# Designing a nanobody against UPF0102 protein ED559_09600

The target is the UPF0102 protein ED559_09600 from Phycisphaerales, or possibly one domain of it. Its site combines an exposed strand, a hydrophobic patch beside a helix, and several positively charged side chains.

Target sequence: MLRFLAKDSSVGARGERTAARWLKKQGYRVMGRNVRVGVGEADIVCLAPDKKTIVIVEVKARIALKQDGPRPERNVGCRKQQKLRSVARSVARKLDLEDRPLRIDVVGIEFIENQRKPVVRHHPSAVSG

Starting nanobody (VHH) sequence: QVQLVESGGGSVQAGGSLRLSCAASGTTLSNYIMGWFRQAPGKEREGVAALLVSSGSTYYADSVKGRFTVSLDNAKNTVYLQMNSLKPEDTALYYCAAARGLNVIETDESRYEYWGQGTQVTVSA

Co-folded model of the target and the binder:
Amino acid sequence: MLRFLAKDSSVGARGERTAARWLKKQGYRVMGRNVRVGVGEADIVCLAPDKKTIVIVEVKARIALKQDGPRPERNVGCRKQQKLRSVARSVARKLDLEDRPLRIDVVGIEFIENQRKPVVRHHPSAVSG
Amino acid sequence: QVQLVESGGGSVQAGGSLRLSCAASGTTLSNYIMGWFRQAPGKEREGVAALLVSSGSTYYADSVKGRFTVSLDNAKNTVYLQMNSLKPEDTALYYCAAARGLNVIETDESRYEYWGQGTQVTVSA
Repeated sequence: MLRFLAKDSSVGARGERTAARWLKKQGYRVMGRNVRVGVGEADIVCLAPDKKTIVIVEVKARIALKQDGPRPERNVGCRKQQKLRSVARSVARKLDLEDRPLRIDVVGIEFIENQRKPVVRHHPSAVSG
Repeated sequence: QVQLVESGGGSVQAGGSLRLSCAASGTTLSNYIMGWFRQAPGKEREGVAALLVSSGSTYYADSVKGRFTVSLDNAKNTVYLQMNSLKPEDTALYYCAAARGLNVIETDESRYEYWGQGTQVTVSA
């Protein structure tokens, strides 16, 4: 008995794949997905189109009937923001790119029923610091 | 700062084998994707194989699957391309390349940062 369609019930995993694909189309170089470092995990690690800035992307995704509910990418909590800053520094160190600008973005993904294309909202520098 | 030096190219008859080496200096390879590319006369450069050093994950172009194997010797900081069952269409200038990466394989040559000078492989009928 395959209960899983757990991969299909994992809106987050589907959202992460969608966000990575979308970021590539915007000129980002995706260097990693689900990147674990000692202090936490980053959903997506990329190089921005300027080929200089290291970007950590937090992905928030949901399935909706229509685009009128709360956005999945609403404010990231303070504790999560602190974790993301620590992850970003650790990733930069791991890549030997500590001299590069760091940026933490949020990408919201809504999969709207009866629509082929998801709604993607990209919030550069959503987490300061 | 990263330097890549290929060796091991040469001439061989169809059906033969060669082992290419790519010695890296200036960094350890732990956070790199190592790629092998080739360019035949009059053709565009194409990706042949890639190795994600951190995990050992590999990619092979369909034209070389089952015949070519990419591997790493950490002690020598060297990546190898073992080429078996060689065909005349494998004749090309072979390049080693490196790009920083964590866990995503990269096959697009424009995203590779460092390149060797290339080593010639010639396969005669």

Numbering is sequential along each chain and follows no antibody scheme. The binder meets the target mainly through its CDR3 loop, with a small contribution from CDR1. All structures and binding effects here are computed rather than measured.

Each candidate mutates the working design, the best binder so far.

## 1. Position 101

Might threonine in place of the binder's Gly101 be expected to weaken binding?

Result: No; binding is predicted to improve. This CDR3 glycine only grazes target Met31 and Leu95, whereas threonine hydrogen-bonds to the Met31 backbone. That bond, perhaps with a less flexible loop, may explain the gain. Thr101 joins the working design.

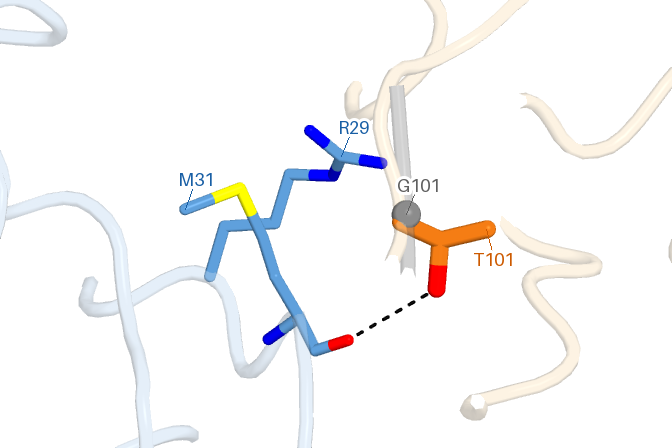
Threonine (new, orange) in place of Gly101 (old, gray), with target Arg29 and Met31 in blue. The close-ups each come from a single predicted structure, whose polar contacts are dashed; the text follows the consensus of the predictions, so the two can differ.

## 2. Position 111

Does aspartate in place of Arg111 favour or disfavour binding?

Result: It is predicted to favour binding. Both residues rest against target Arg29 from CDR3, though only arginine hydrogen-bonds to the backbone of target Tyr28. Exchanging positive for negative charge beside Arg29 probably outweighs that loss. Asp111 is kept.

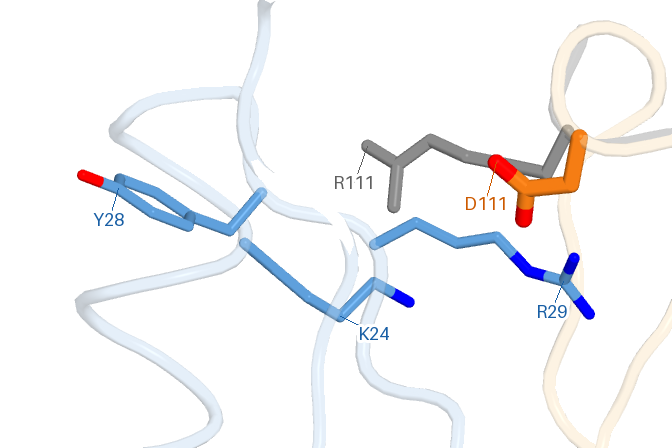
Aspartate in place of Arg111, with target Lys24, Tyr28 and Arg29.

## 3. Positions 100, 104 and 111

What is the binding consequence of leucine in place of Arg100, alanine in place of Val104 and threonine in place of Asp111?

Result: Greatly reduced binding is predicted. Leu100 adds contact with target Met31 but loses arginine's hydrogen bond to the Leu95 backbone. Ala104 gains a backbone bond to Met31 yet no longer reaches target Val30 or Gly32, and Thr111 meets target Arg29 without a complementary charge. Any of these CDR3 losses could matter, and no mutation is kept.

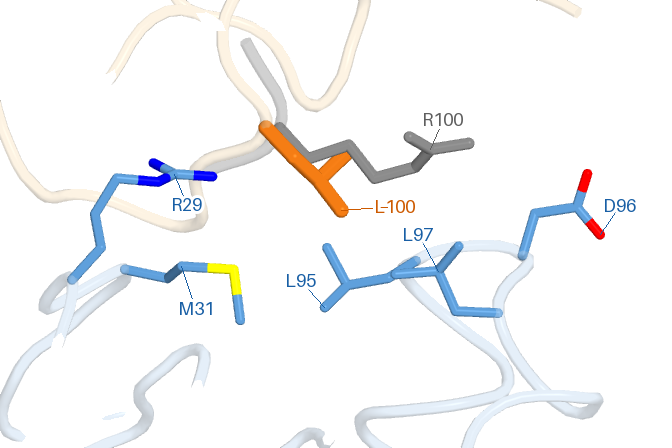
Leucine in place of Arg100, with target Arg29, Met31, Leu95 and Leu97.

## 4. Positions 31, 103 and 108

Might binding suffer with tyrosine in place of Asn31, aspartate in place of Asn103 and asparagine in place of Asp108?

Result: Yes, poorer binding is expected. In CDR1, Tyr31 still touches and hydrogen-bonds to target Lys94, though the bond to its backbone is gone. In CDR3, Asp103 preserves asparagine's contacts with target Met31, Gly32 and Arg33, while position 108 loses a faint contact with target Lys24. These small differences do not clearly explain the decline. The working design stands.

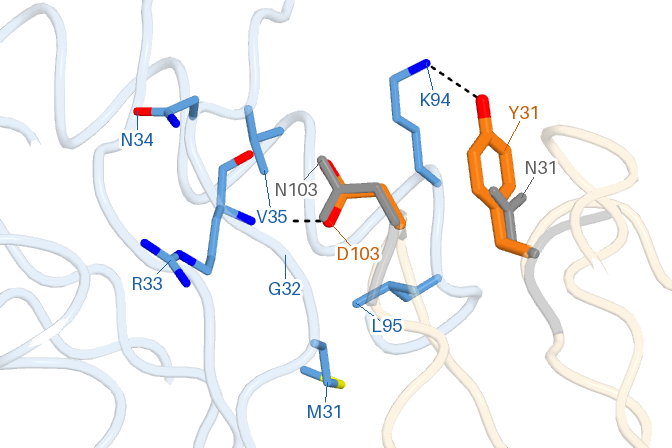
Aspartate in place of Asn103 and tyrosine in place of Asn31, with target Met31, Gly32, Arg33 and Lys94.

## 5. Positions 102 and 104

Do methionine in place of Leu102 and glutamate in place of Val104 favour or disfavour binding?

Result: Together they favour modelled binding. In CDR3, Met102 keeps the backbone bond to target Met31 and the contacts with Val35, Lys94 and Leu95, reaching Val91 while leaving Gly32 and Val45. Glu104 still lies against target Val30 and Met31 and adds a salt bridge to Arg33. Binder Asn31 loses its bond to the Lys94 backbone. Either mutation could supply the gain, and both are carried forward.

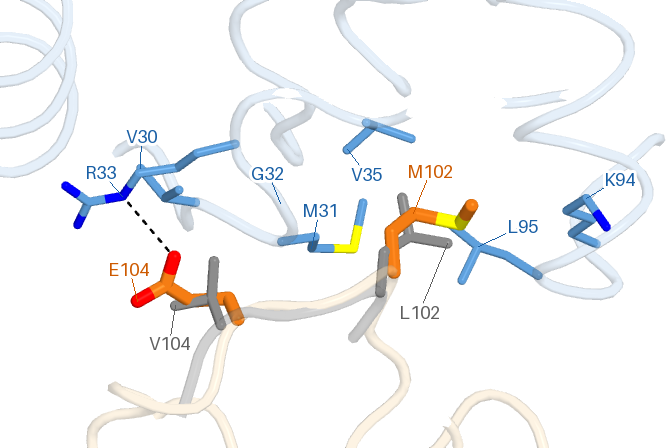
Methionine in place of Leu102 and glutamate in place of Val104, with target Met31, Arg33, Val35 and Leu95.

## 6. Positions 109 and 113

How does binding respond to proline in place of Glu109 and aspartate in place of Glu113?

Result: Predicted binding falls sharply. Position 109 has no lasting target contact before or after, and Asp113 retains the salt bridge to target Arg29. Elsewhere, binder Asp111 gains a backbone bond to Arg29, but binder Glu106 loses its salt bridges to target Lys24 and Arg33. Proline's constrained backbone may reshape CDR3. Neither mutation is kept.

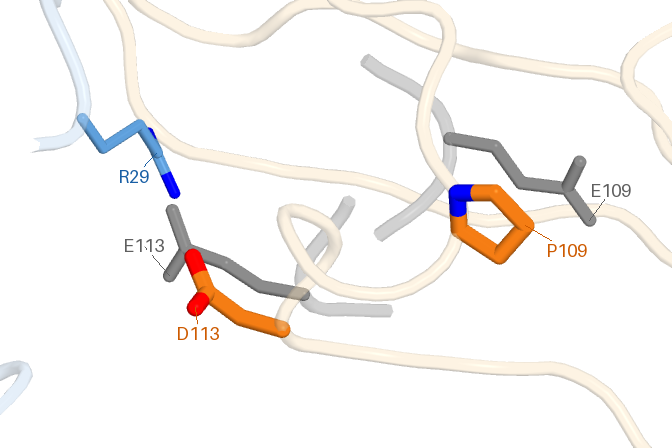
Aspartate in place of Glu113 and proline in place of Glu109, with target Arg29.

## 7. Positions 31, 100 and 103

Might serine in place of Asn31, glutamine in place of Arg100 and aspartate in place of Asn103 weaken binding?

Result: Yes, much poorer binding is expected. No reliable bound arrangement emerges, so the new contacts are unknown. Previously, binder Asn31 only brushes the target, while Arg100 lies against target Leu95 and Leu97 and Asn103 bonds to the exposed strand. The CDR3 mutations are therefore plausible causes. The candidate is dropped.

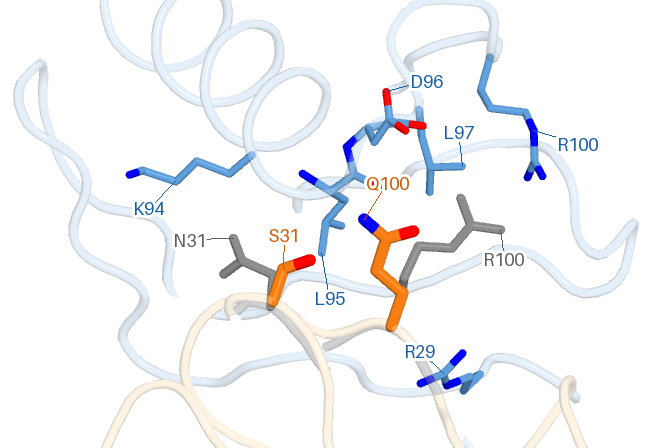
Glutamine in place of Arg100 and serine in place of Asn31, overlaid on the earlier design's pose, with target Arg29, Lys94, Leu95 and Leu97.

## 8. Positions 103 and 113

Is binding favoured or disfavoured by aspartate in place of Asn103 and glutamine in place of Glu113?

Result: It is strongly disfavoured in the prediction. The complex is too uncertain to assign contacts. Neutral glutamine cannot reproduce Glu113's salt bridge to target Arg29, and aspartate lacks the side-chain hydrogen-bond donor that Asn103 offers beside the target strand. Either could contribute, and neither is kept.

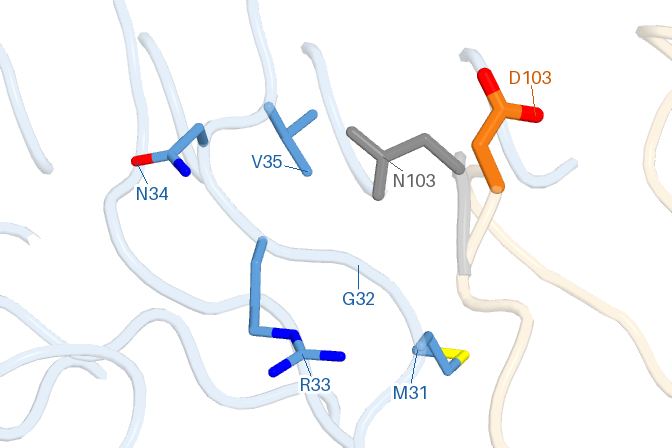
Aspartate in place of Asn103, with target Met31 through Val35.

## 9. Positions 99 and 102

What happens to binding with glycine in place of Ala99 and isoleucine in place of Met102?

Result: Reduced binding is predicted. Position 99 skims target Arg29 either way. Ile102 keeps the backbone bond to target Met31 but trades Val91 and Lys94 for Val45. Its shorter, branched side chain may fit less well, or glycine may loosen CDR3. New backbone bonds from binder Glu104, Glu106 and Asp111 apparently do not compensate. The working design stands.

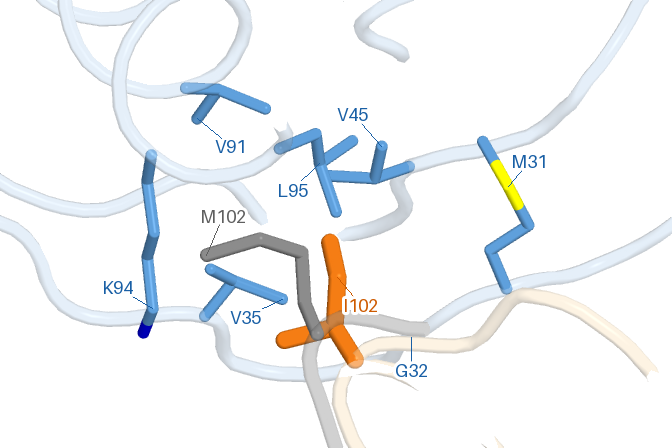
Isoleucine in place of Met102, with target Val35, Val45, Val91, Lys94 and Leu95.

## 10. Position 104

Might valine in place of Glu104 be expected to weaken binding?

Result: Yes, poorer binding is expected. Valine covers target Val30, Met31 and Gly32 but cannot form the salt bridge to Arg33. Binder Glu106 also loses its bridge to Arg33 and Met102 leaves target Val91, although Asn31 regains its bond to target Lys94. This lone reversal supports a contribution from glutamate in candidate 5, probably through charge. Glu104 stays.

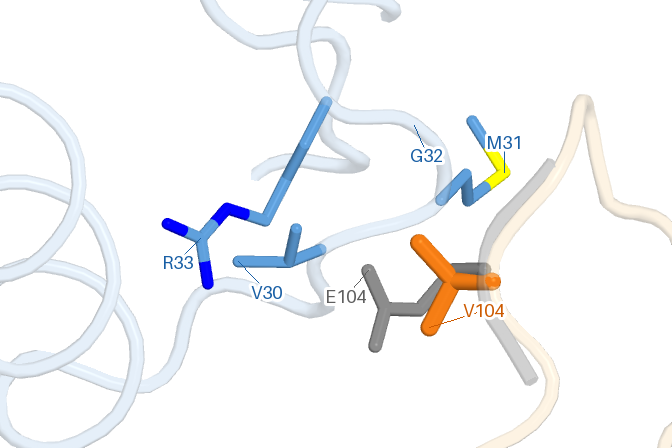
Valine in place of Glu104, with target Val30 through Arg33.

## 11. Positions 100 and 103

Do serine in place of Arg100 and serine in place of Asn103 favour or disfavour binding?

Result: They are predicted to disfavour it heavily. The binder cannot be placed with confidence. Serine may be too short to replace arginine against target Leu95 and Leu97, or asparagine beside target Gly32 and Arg33. Both mutations are discarded.

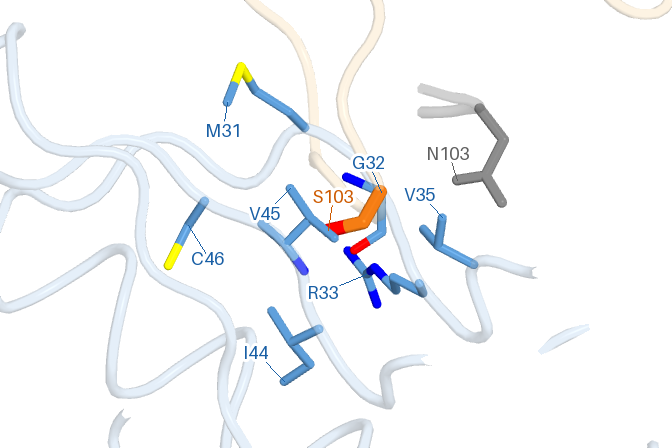
Serine in place of Asn103, overlaid on the earlier design's pose, with target Met31, Gly32, Arg33 and Val35.

## 12. Positions 31, 100 and 101

What is the binding consequence of aspartate in place of Asn31, lysine in place of Arg100 and lysine in place of Thr101?

Result: Computed binding is greatly reduced. There is no dependable structure to explain why. Lys100 preserves arginine's charge but not its shape, and Lys101 puts a long, positive side chain where threonine bonds to target Met31. Asp31 may also matter, despite asparagine's light contacts. None is carried forward.

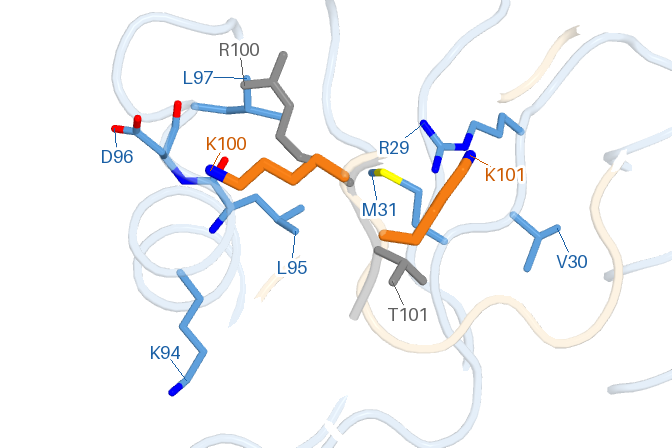
Lysine in place of both Arg100 and Thr101, overlaid on the earlier design's pose, with target Arg29, Met31 and Leu95.

## 13. Positions 31, 33 and 110

Might binding be poorer with tyrosine in place of Asn31, valine in place of Ile33 and lysine in place of Ser110?

Result: No; better binding is predicted. Tyr31 settles against target Lys94, which asparagine only brushes. Position 33 in CDR1 and position 110 in CDR3 make no persistent target contact before or after. An aromatic ring could suit lysine's hydrocarbon stem, but Tyr31 also appears in the poorer candidate 4 and cannot be credited alone. All three mutations join the working design.

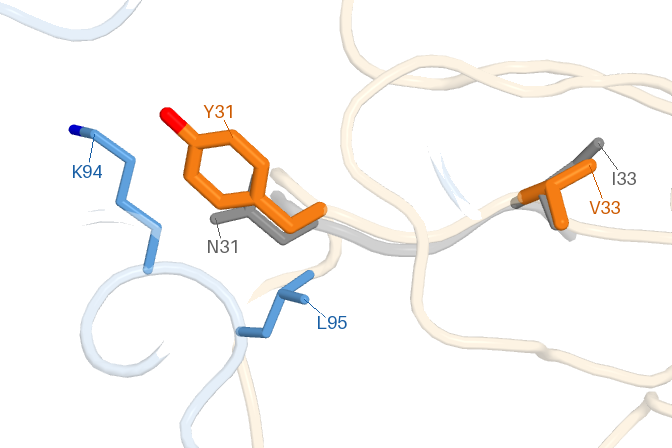
Tyrosine in place of Asn31 and valine in place of Ile33, with target Lys94 and Leu95.

## 14. Positions 102 and 103

Is binding favoured or disfavoured by leucine in place of Met102 and tyrosine in place of Asn103?

Result: Modelled binding is strongly disfavoured. Leu102 exchanges target Val91 and Lys94 for Val45. Tyr103 spreads over target Gly32, Arg33 and Val35 but loses the hydrogen bond to the Arg33 backbone, and binder Arg100 no longer rests on target Leu95. These losses seem to outweigh hydrogen bonds gained elsewhere. Neither mutation is kept.

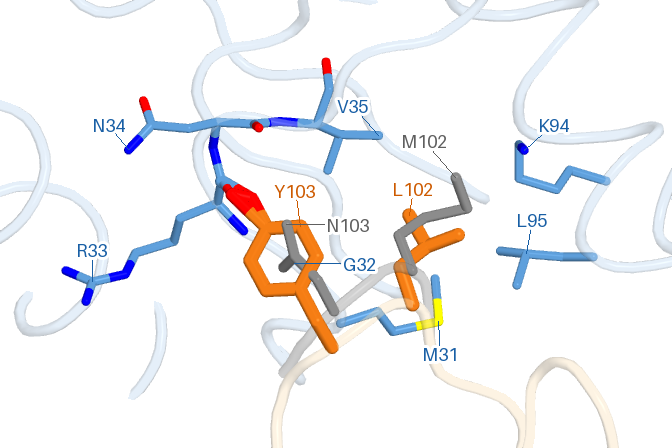
Leucine in place of Met102 and tyrosine in place of Asn103, with target Gly32, Arg33, Val35 and Lys94.

## 15. Position 113

How does binding respond to aspartate in place of Glu113 alone?

Result: Predicted binding is essentially unaltered. The shorter acid still pairs with target Arg29, and binder Asp111 gains a backbone bond there. Binder Arg100 loses a bond to target Asp96, and Glu104 loses contact with target Val30. This tolerance points to proline, or the combination, as the likely problem in candidate 6. Glu113 stays.

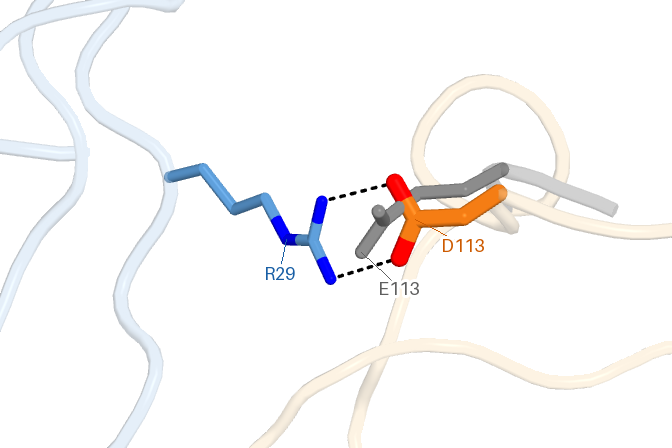
Aspartate in place of Glu113, with target Arg29.

## 16. Position 30

Might arginine in place of Ser30 be expected to weaken binding?

Result: No; similar binding is expected. Neither side chain at this CDR1 position holds a steady contact with the target, which probably explains why the added size and charge matter little. Ser30 stays.

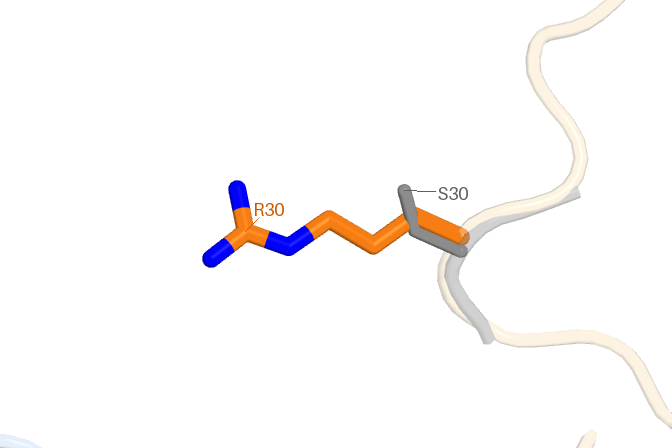
Arginine in place of Ser30, with no target residue near enough to draw.

## 17. Position 101

Does tyrosine in place of Thr101 favour or disfavour binding?

Result: It is predicted to disfavour binding strongly. Tyrosine lies against target Arg29 and Met31 but forfeits threonine's hydrogen bond to the Met31 backbone. Binder Tyr31 gains contact with target Leu95 and Asp111 a backbone bond to Arg29, yet a compact, hydrogen-bonding residue at 101 appears to matter more. Thr101 stays.

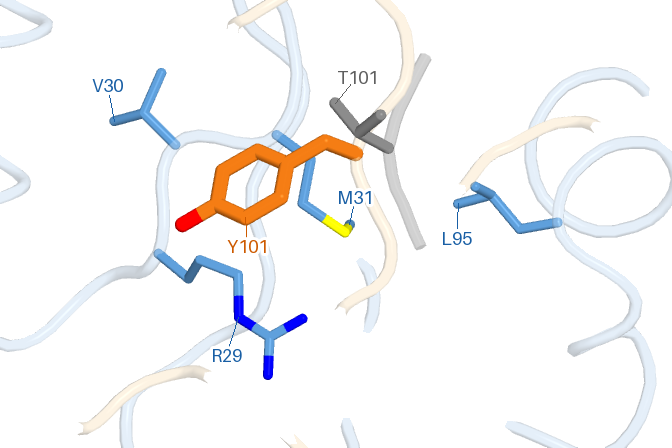
Tyrosine in place of Thr101, with target Arg29, Val30, Met31 and Leu95.

## The resulting design

Candidate 13 is the best overall, with a confidently modelled interface and far better predicted binding than the start. It carries the mutations to Tyr31, Val33, Thr101, Met102, Glu104, Lys110 and Asp111.

Final sequence: QVQLVESGGGSVQAGGSLRLSCAASGTTLSYYVMGWFRQAPGKEREGVAALLVSSGSTYYADSVKGRFTVSLDNAKNTVYLQMNSLKPEDTALYYCAAARTMNEIETDEKDYEYWGQGTQVTVSA

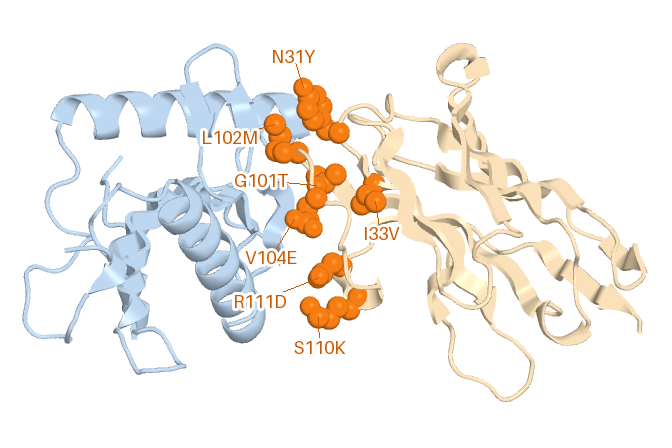
The whole final complex, with the target pale blue, the binder pale orange and side chains that differ from the start as orange spheres.

## What this target wants from a binder

The predictions favour a CDR3 whose positions 100 to 104 follow the target strand from Arg29 to Arg33, hydrogen-bonding to its backbone. At binder position 101, small, polar threonine is preferred to glycine or tyrosine. At 102, flexible, hydrophobic methionine reaches target Val35, Val91 and Leu95. Binder Arg100 and Asn103 both combine close contact with bonds to the target backbone, and every candidate replacing either fares worse. Positions 100, 102 and 103 are never mutated alone, however, so those preferences are less certain.

The predictions also favour acids facing the target's positive charges: Glu104 at Arg33, Asp111 and either acid at 113 beside Arg29, and probably Glu106 at Lys24. In CDR1, Tyr31 against target Lys94 belongs to a favourable combination.

The mutations to avoid are those that remove these charge pairings or trade hydrogen bonds to the strand for aromatic bulk, and probably proline at 109, which may disturb the interface without touching the target.